Side-chain recognition between a minibinder and the phosphocarrier protein HPr

The surface that this binder covers on HPr, a phosphocarrier protein from Bacillaceae, is made of two helical segments, a neighbouring strand and the adjoining loops. The binder is a helical protein of 86 residues. All structures and outcomes here are computed, so a prediction, not an assay, decides how each mutant fares.

Target sequence: MKDFKKQVVVDITESQTIVELSYLLQKYDSEIFILNVSKNHVQEINPKSILGLATLQLKNGTEITVRAVGDDAEEAVMEVTKFLQSAKHTD

Starting binder sequence: SNESFRRGVRVLNQLPTFEEFAKITTARAMRRYVRDVYRKARREMSADDAIRLLRLVTRNLKEGGVPLADLFERALDYVEREVRRQ

Predicted complex (target, then binder):
């Protein structure tokens, strides 16, 4: 069973929605977590759950950890990372 | 209370995908759904904290442009009145 994680600084556009993120992740079998590690608290959010995701307000500049456990864990983490950094510019 | 909040969030993590949420299109169905969510959250937290958590969720659904967020809000208003009258 694979366990993969990556730190991400959120940088999303105004056109991106939590609905889109939740939908994109349905195809992955891995258990997925968004972890907010600030202030000595670890809050685990399942981004496949629209109500779970709604407990977390994703603001640009927030540092989070994306983790997944399962056979497609790396692919799942990379998809979440890509979504959360999609406002990033190529110079 | 931080542990209680984390347990309440874990309850919400087990709840619907957007596709499942989007099927809850009537006031009656949404009230039944919100009541069920409230009961599950109550296993881990006080009544006041459960309502507070669901209000946070409501605000973020609305700000996130999630369809049916207003229906969820009206259902929560209804359920909160039920809870306070008990």
């Amino acid at each position: 069973m694979k366990d993969f994680k990556k730190q991400v600084v959120v940088d999303i556009t105004e056109s991106q929605t939590i609905v889109e993120l939740s939908y994109l992740l349905q195809k992955y079998d891995s258990e997925i977590f968004i972890l907010n590690v600030s202030k000595n608290h670890v809050q685990e959010i399942n981004p496949k759950s629209i109500l779970g995701l709604a407990t977390l307000q994703l603001k640009n500049g927030t540092e989070i950890t994306v983790r997944a456990v399962g056979d497609d864990a790396e692919e799942a983490v990379m998809e979440v990372t890509k979504f959360l950094q999609s406002a990033k510019h190529t110079d | 209370s931080n542990e209680s909040f984390r347990r309440g969030v874990r309850v919400l993590n087990q709840l619907p995908t957007f596709e499942e949420f989007a099927k809850i299109t009537t006031a009656r169905a949404m009230r039944r759904y919100v009541r069920d969510v409230y009961r599950k959250a109550r296993r881990e937290m006080s009544a006041d904290d459960a309502i507070r958590l669901l209000r946070l969720v409501t605000r973020n659904l609305k700000e996130g442009g999630v369809p049916l967020a207003d229906l969820f809000e009206r259902a929560l208003d209804y359920v909160e009145r039920e809870v306070r009258r008990q």

Every substitution is in the binder. Each mutant is made from, and compared with, the best design so far, called the parent sequence.

Glu63Asp shortens an acidic side chain in helix 4 that grazes target Gln57. Upon this substitution, the complex is predicted to form more readily, and Asp63 enters the parent sequence. The aspartate has no lasting contact with HPr, so the contacts do not explain the gain.

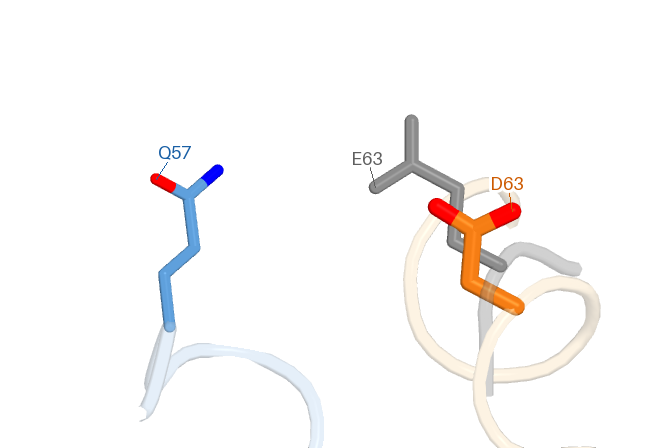
Glu63Asp beside target Gln57, with the old side chain in gray, the new one in orange and the target residue in blue. Here and below, any dashes link polar atoms that lie close in one sampled model; the discussion ignores those that don't recur across predictions.

Leu15Gly removes a loop side chain that rests on target Leu51. Predicted binding is better than that of the parent sequence, and Gly15 is kept. Its backbone hydrogen-bonds to target Ser49, and binder Pro16 now lies against target Ile50. Glycine's flexibility probably lets the loop settle closer to HPr.

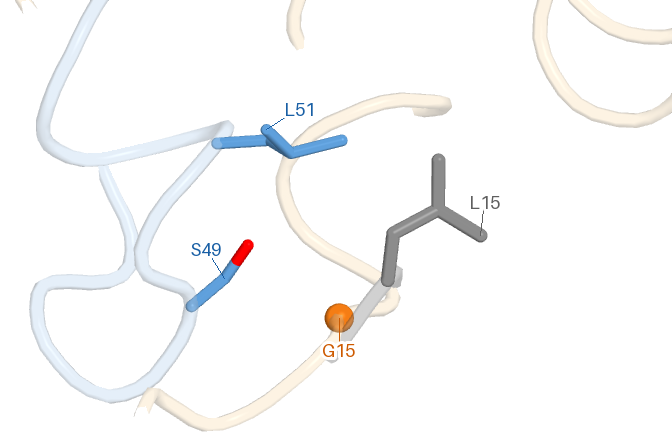
Leu15Gly with target Ser49 and Leu51.

Gly15Glu/Phe18Met replaces that glycine, bonded to target Ser49, and a helix 2 ring that touches target Val19. Put simply, the binder is expected to stick far less tightly, and the pair is dropped. Glu15 keeps the hydrogen bond and reaches target Leu51, Met18 touches target Val19, Tyr23 and Ile50, and binder Pro16 loses its packing against Ile50. A charge beside a hydrophobic leucine may be costly, though neither substitution is tested alone.

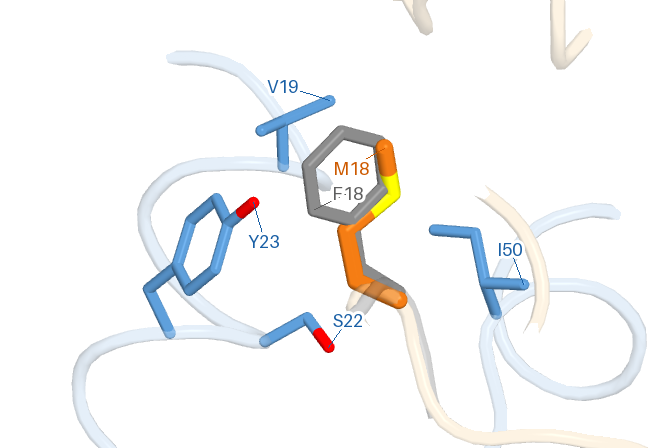
Phe18Met with target Val19, Ser22, Tyr23 and Ile50.

Arg6Val exchanges a long, charged helix 1 side chain, which skims target Val42, for a short nonpolar one. It leaves predicted binding about unchanged, and Arg6 stays. Valine makes the same glancing contact, suggesting a peripheral position.

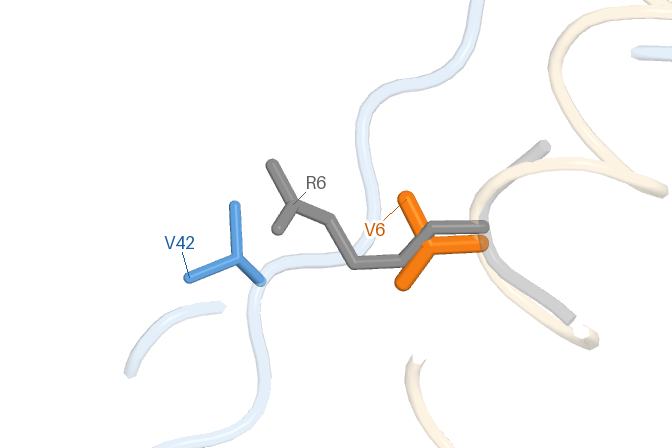
Arg6Val beside target Val42.

Phe18Leu/Tyr33Phe alters the ring on target Val19 and removes the hydroxyl from a helix 3 ring on target Leu51. With these substitutions, the modelled complex forms more readily, and both are carried forward. Leu18 meets target Val19, Ser22 and Ile50, and Phe33 stays on Leu51, although binder Pro16 and Thr17 lose their packing against target Ile50 and Gln26, respectively. Leucine may fit better between the target helices, and phenylalanine may avoid burying a polar group, but the credit cannot be divided.

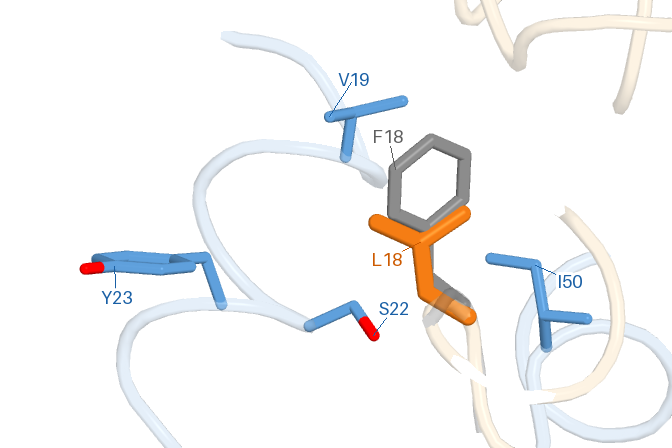
Phe18Leu with target Val19, Ser22, Tyr23 and Ile50.

Asp63Glu restores the longer acid at a helix 4 position with no stable partner on HPr. Computed binding is on par with that of the parent sequence, which retains Asp63. Glutamate finds no partner either, and the earlier advantage of aspartate does not show in this background.

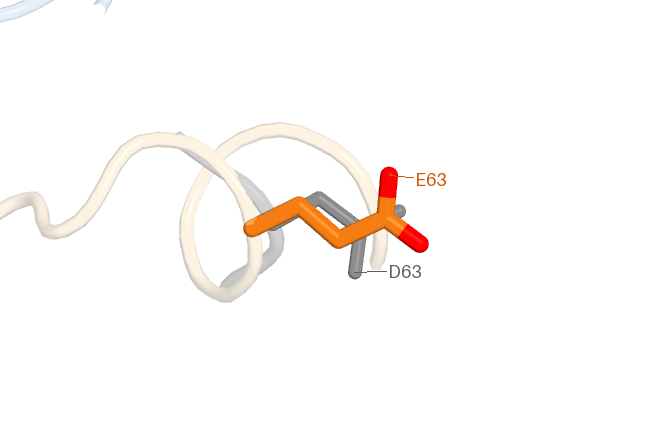
Asp63Glu, with no target residue near enough to be drawn.

Phe5Trp/Leu56Phe/Leu61Phe enlarges three hydrophobic residues. In helix 1, Phe5 brushes target Gln43; in helix 4, Leu56 just reaches target Ala54, Thr55 and Gln57, and Leu61 rests on Ala54. This binder is predicted to stick more tightly and becomes the parent sequence. Phe56 lies against target Thr55 and Gln57, and Phe61 spans target Ile50, Leu51 and Ala54. Trp5 has no persistent contact, while binder Arg6 now meets target His41. Broader coverage by the helix 4 rings is a plausible cause, though no substitution is isolated.

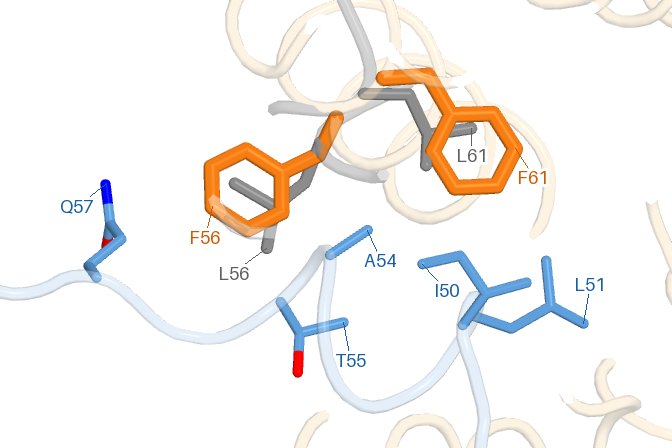
Leu61Phe and Leu56Phe with target Ile50, Leu51, Ala54, Thr55 and Gln57.

Arg6Gln puts a neutral amide in place of the arginine now resting on target His41. The substitution leaves modelled binding essentially unchanged and is not adopted. Gln6 only grazes target His41 and Val42, so the arginine contact seems to be worth little.

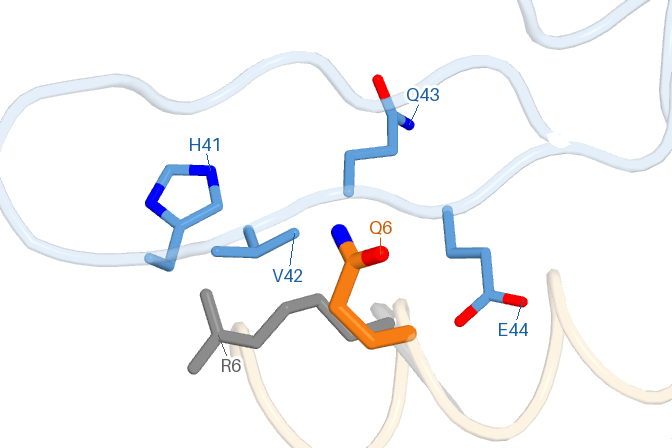
Arg6Gln with target His41, Val42, Gln43 and Glu44.

Pro16Asp changes a loop residue that touches target Leu51 and shares a backbone-to-backbone hydrogen bond with target Ile50. Upon this substitution, the complex is predicted to form less readily, so Pro16 stays. Aspartate preserves the hydrogen bond but loses the Leu51 contact. Proline probably supplies both nonpolar surface and a restraint on the loop, which a carboxylate cannot replace.

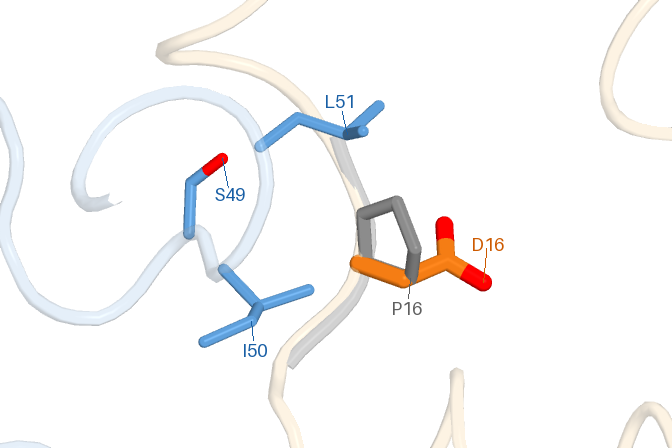
Pro16Asp with target Ser49, Ile50 and Leu51.

Arg6Ser trims the helix 1 side chain on target His41 to a small polar one. Expected binding matches that of the parent sequence, which is left as it is. Serine makes no sustained contact with HPr, again implying that this position contributes little.

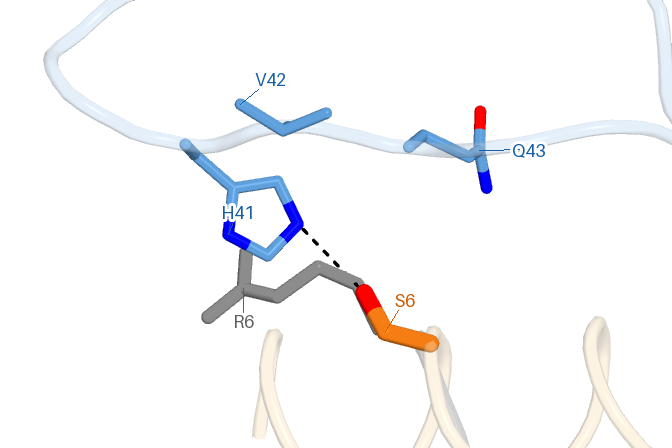
Arg6Ser with target His41, Val42 and Gln43.

Leu12Phe/Phe61Ala adds a ring to helix 1 and takes one from helix 4. Leu12 touches target Leu51 while its backbone hydrogen-bonds to target Ser49 and Gly52; Phe61 covers target Ile50, Leu51 and Ala54. In short, the mutant is predicted to hold HPr less tightly and is set aside. Phe12 contacts target Leu51, Gly52 and Thr55 but loses the Gly52 hydrogen bond, and Ala61 scarcely reaches Ala54. Neighbouring contacts also rearrange, with binder Val9 leaving target Gln43 and binder Val57 shifting from Ala54 to Leu51. Crowding at position 12, a cavity at 61, or both could be responsible.

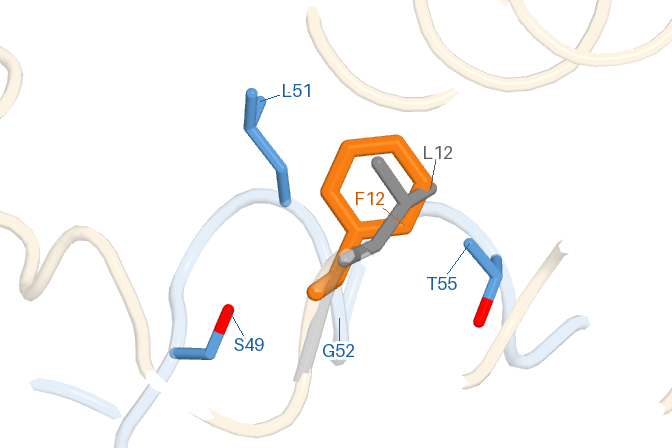
Leu12Phe with target Ser49, Leu51, Gly52 and Thr55.

Val9Ile/Phe61Leu enlarges a helix 1 residue lying on target Gln43 and Thr55 and returns the ring over target Ile50, Leu51 and Ala54 to leucine. The pair leaves predicted binding about the same and is not kept. Ile9 has the same partners as valine, whereas Leu61 touches only Ala54. Either the ring's wider reach matters little or isoleucine compensates for its loss.

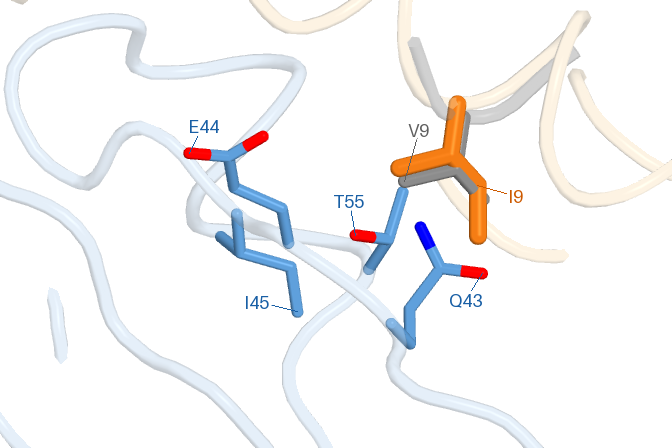
Val9Ile with target Gln43, Glu44, Ile45 and Thr55.

Leu12Phe/Phe21Leu changes the leucine on target Leu51 and a helix 2 ring on target Ile50. With this exchange, the computed complex forms less readily, and the parent sequence stands. Phe12 keeps the backbone hydrogen bonds and the Leu51 contact, and Leu21 still touches Ile50. Target Thr55 now meets binder Phe12 and Leu53 and parts from binder Val9. Both mutants carrying Phe12 fare worse, which suggests that the ring is too bulky here, although each has a second substitution.

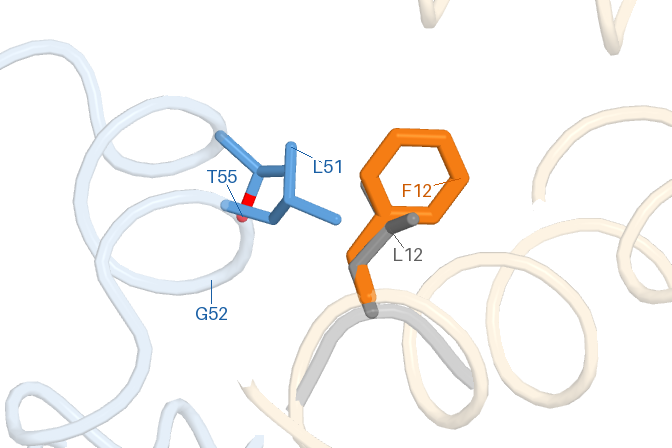
Leu12Phe with target Leu51, Gly52 and Thr55.

Leu12Ser/Asn13Thr shortens the same leucine and its helix 1 neighbour. Asn13 hydrogen-bonds to the backbone of target Glu44 and Asn46, lies against target Ile45 and Asn46, and also bonds to Asn46 through its own backbone. Predicted binding is far worse than that of the parent sequence, and neither change is retained. The hydrogen bonds from both positions vanish: Ser12 merely brushes Glu44, and Thr13 only rests on Asn46. Binder Val9 and Phe72 lose their target contacts too. Leucine and asparagine together probably anchor helix 1, one by nonpolar packing and the other through an amide able to donate and accept hydrogen bonds.

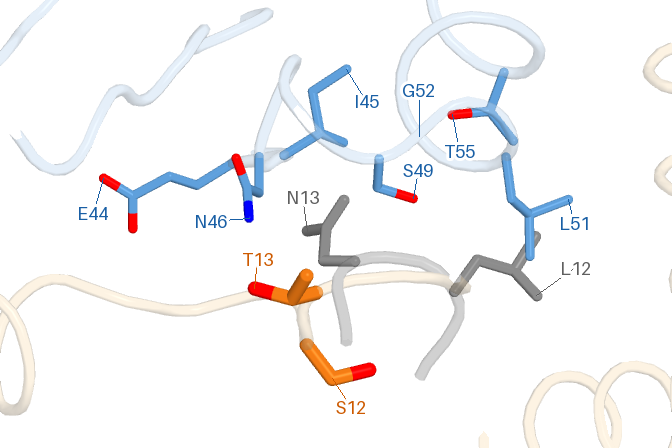
Asn13Thr and Leu12Ser with target Glu44, Ile45, Asn46, Ser49, Leu51, Gly52 and Thr55.

Leu12Gln/Pro16Phe/Asn60Phe replaces two residues that touch target Leu51, along with a helix 4 asparagine that rests on target Ala54 and hydrogen-bonds to its backbone. Put simply, this binder is expected to stick far less tightly, and it is discarded. It cannot be placed reliably on HPr, so its contacts are unknown. A polar group beside Leu51, a less restrained loop and the loss of the asparagine amide could each contribute.

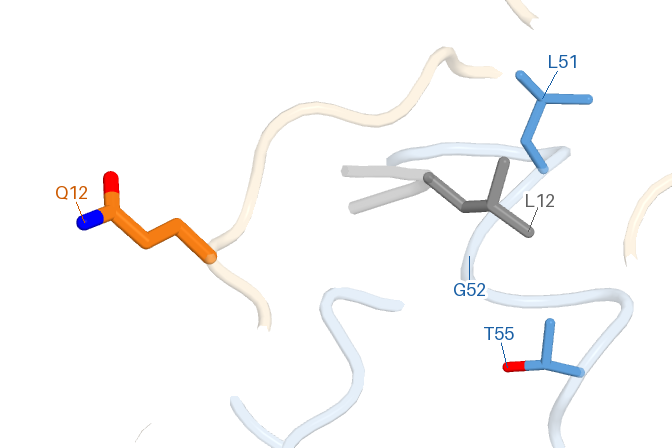
Leu12Gln, laid onto the pose of the parent sequence, with target Leu51, Gly52 and Thr55.

Val9Glu/Gly15Ser puts a charge in place of the valine on target Gln43 and Thr55 and adds a side chain to the loop glycine bonded to target Ser49. The pair weakens predicted binding and is not carried forward. Glu9 hydrogen-bonds to Gln43 but no longer reaches Thr55, while Ser15 keeps the backbone bond. The cost may lie in lost nonpolar packing or in a loop that prefers glycine.

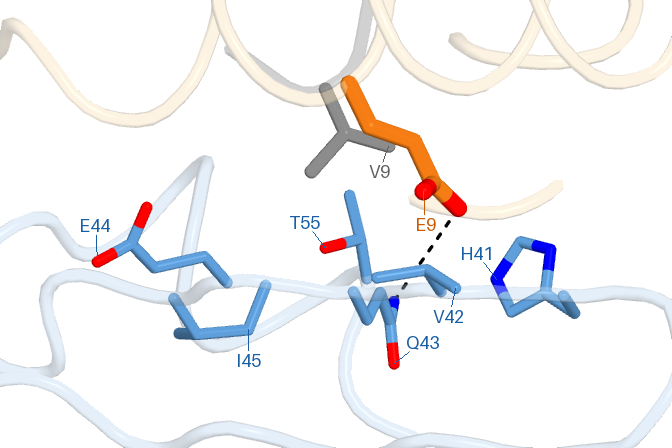
Val9Glu with target His41, Val42, Gln43, Glu44, Ile45 and Thr55.

The best design overall carries Phe5Trp/Leu15Gly/Phe18Leu/Tyr33Phe/Leu56Phe/Leu61Phe/Glu63Asp. It is predicted to bind far better than the starting sequence, and its interface is modelled with confidence.

Final binder sequence: SNESWRRGVRVLNQGPTLEEFAKITTARAMRRFVRDVYRKARREMSADDAIRLLRFVTRNFKDGGVPLADLFERALDYVEREVRRQ

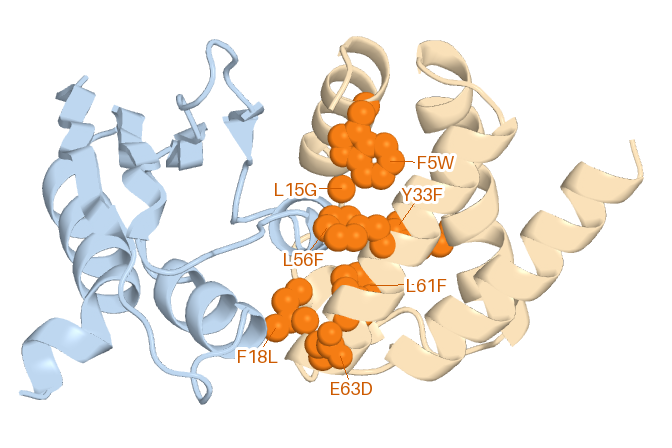
The whole final complex, with HPr in pale blue, the binder in pale orange and the side chains that differ from the start as orange spheres.

The predictions favor a binder that surrounds target Ile50, Leu51 and Ala54 with nonpolar side chains. Binder Leu12, Pro16, Phe33, Val37 and Phe72 gather around Leu51, while binder Leu18, Phe21 and Val66 cover Ile50. In helix 4, Phe61 bridges the patch, Val57 and Asn60 meet Ala54, and Phe56 extends to target Thr55 and Gln57. Leucine also serves at position 61 when paired with Ile9. The favored polar contacts mostly involve backbone atoms: binder Asn13 with target Glu44 and Asn46, and binder Leu12, Gly15 and Pro16 with the target stretch from Ser49 to Gly52.

The preferred binder pattern is thus a branched aliphatic residue at 9, leucine at 12, asparagine at 13, and glycine and proline at 15 and 16. Position 6 tolerates varied chemistry, and neither Trp5 nor Asp63 has a clear role at the interface. The predictions argue against leucine at 15 and aspartate at 16 and, on the less direct evidence of combined substitutions, against aromatic or polar residues at 12, threonine at 13, acids at 9 or 15, and alanine at 61.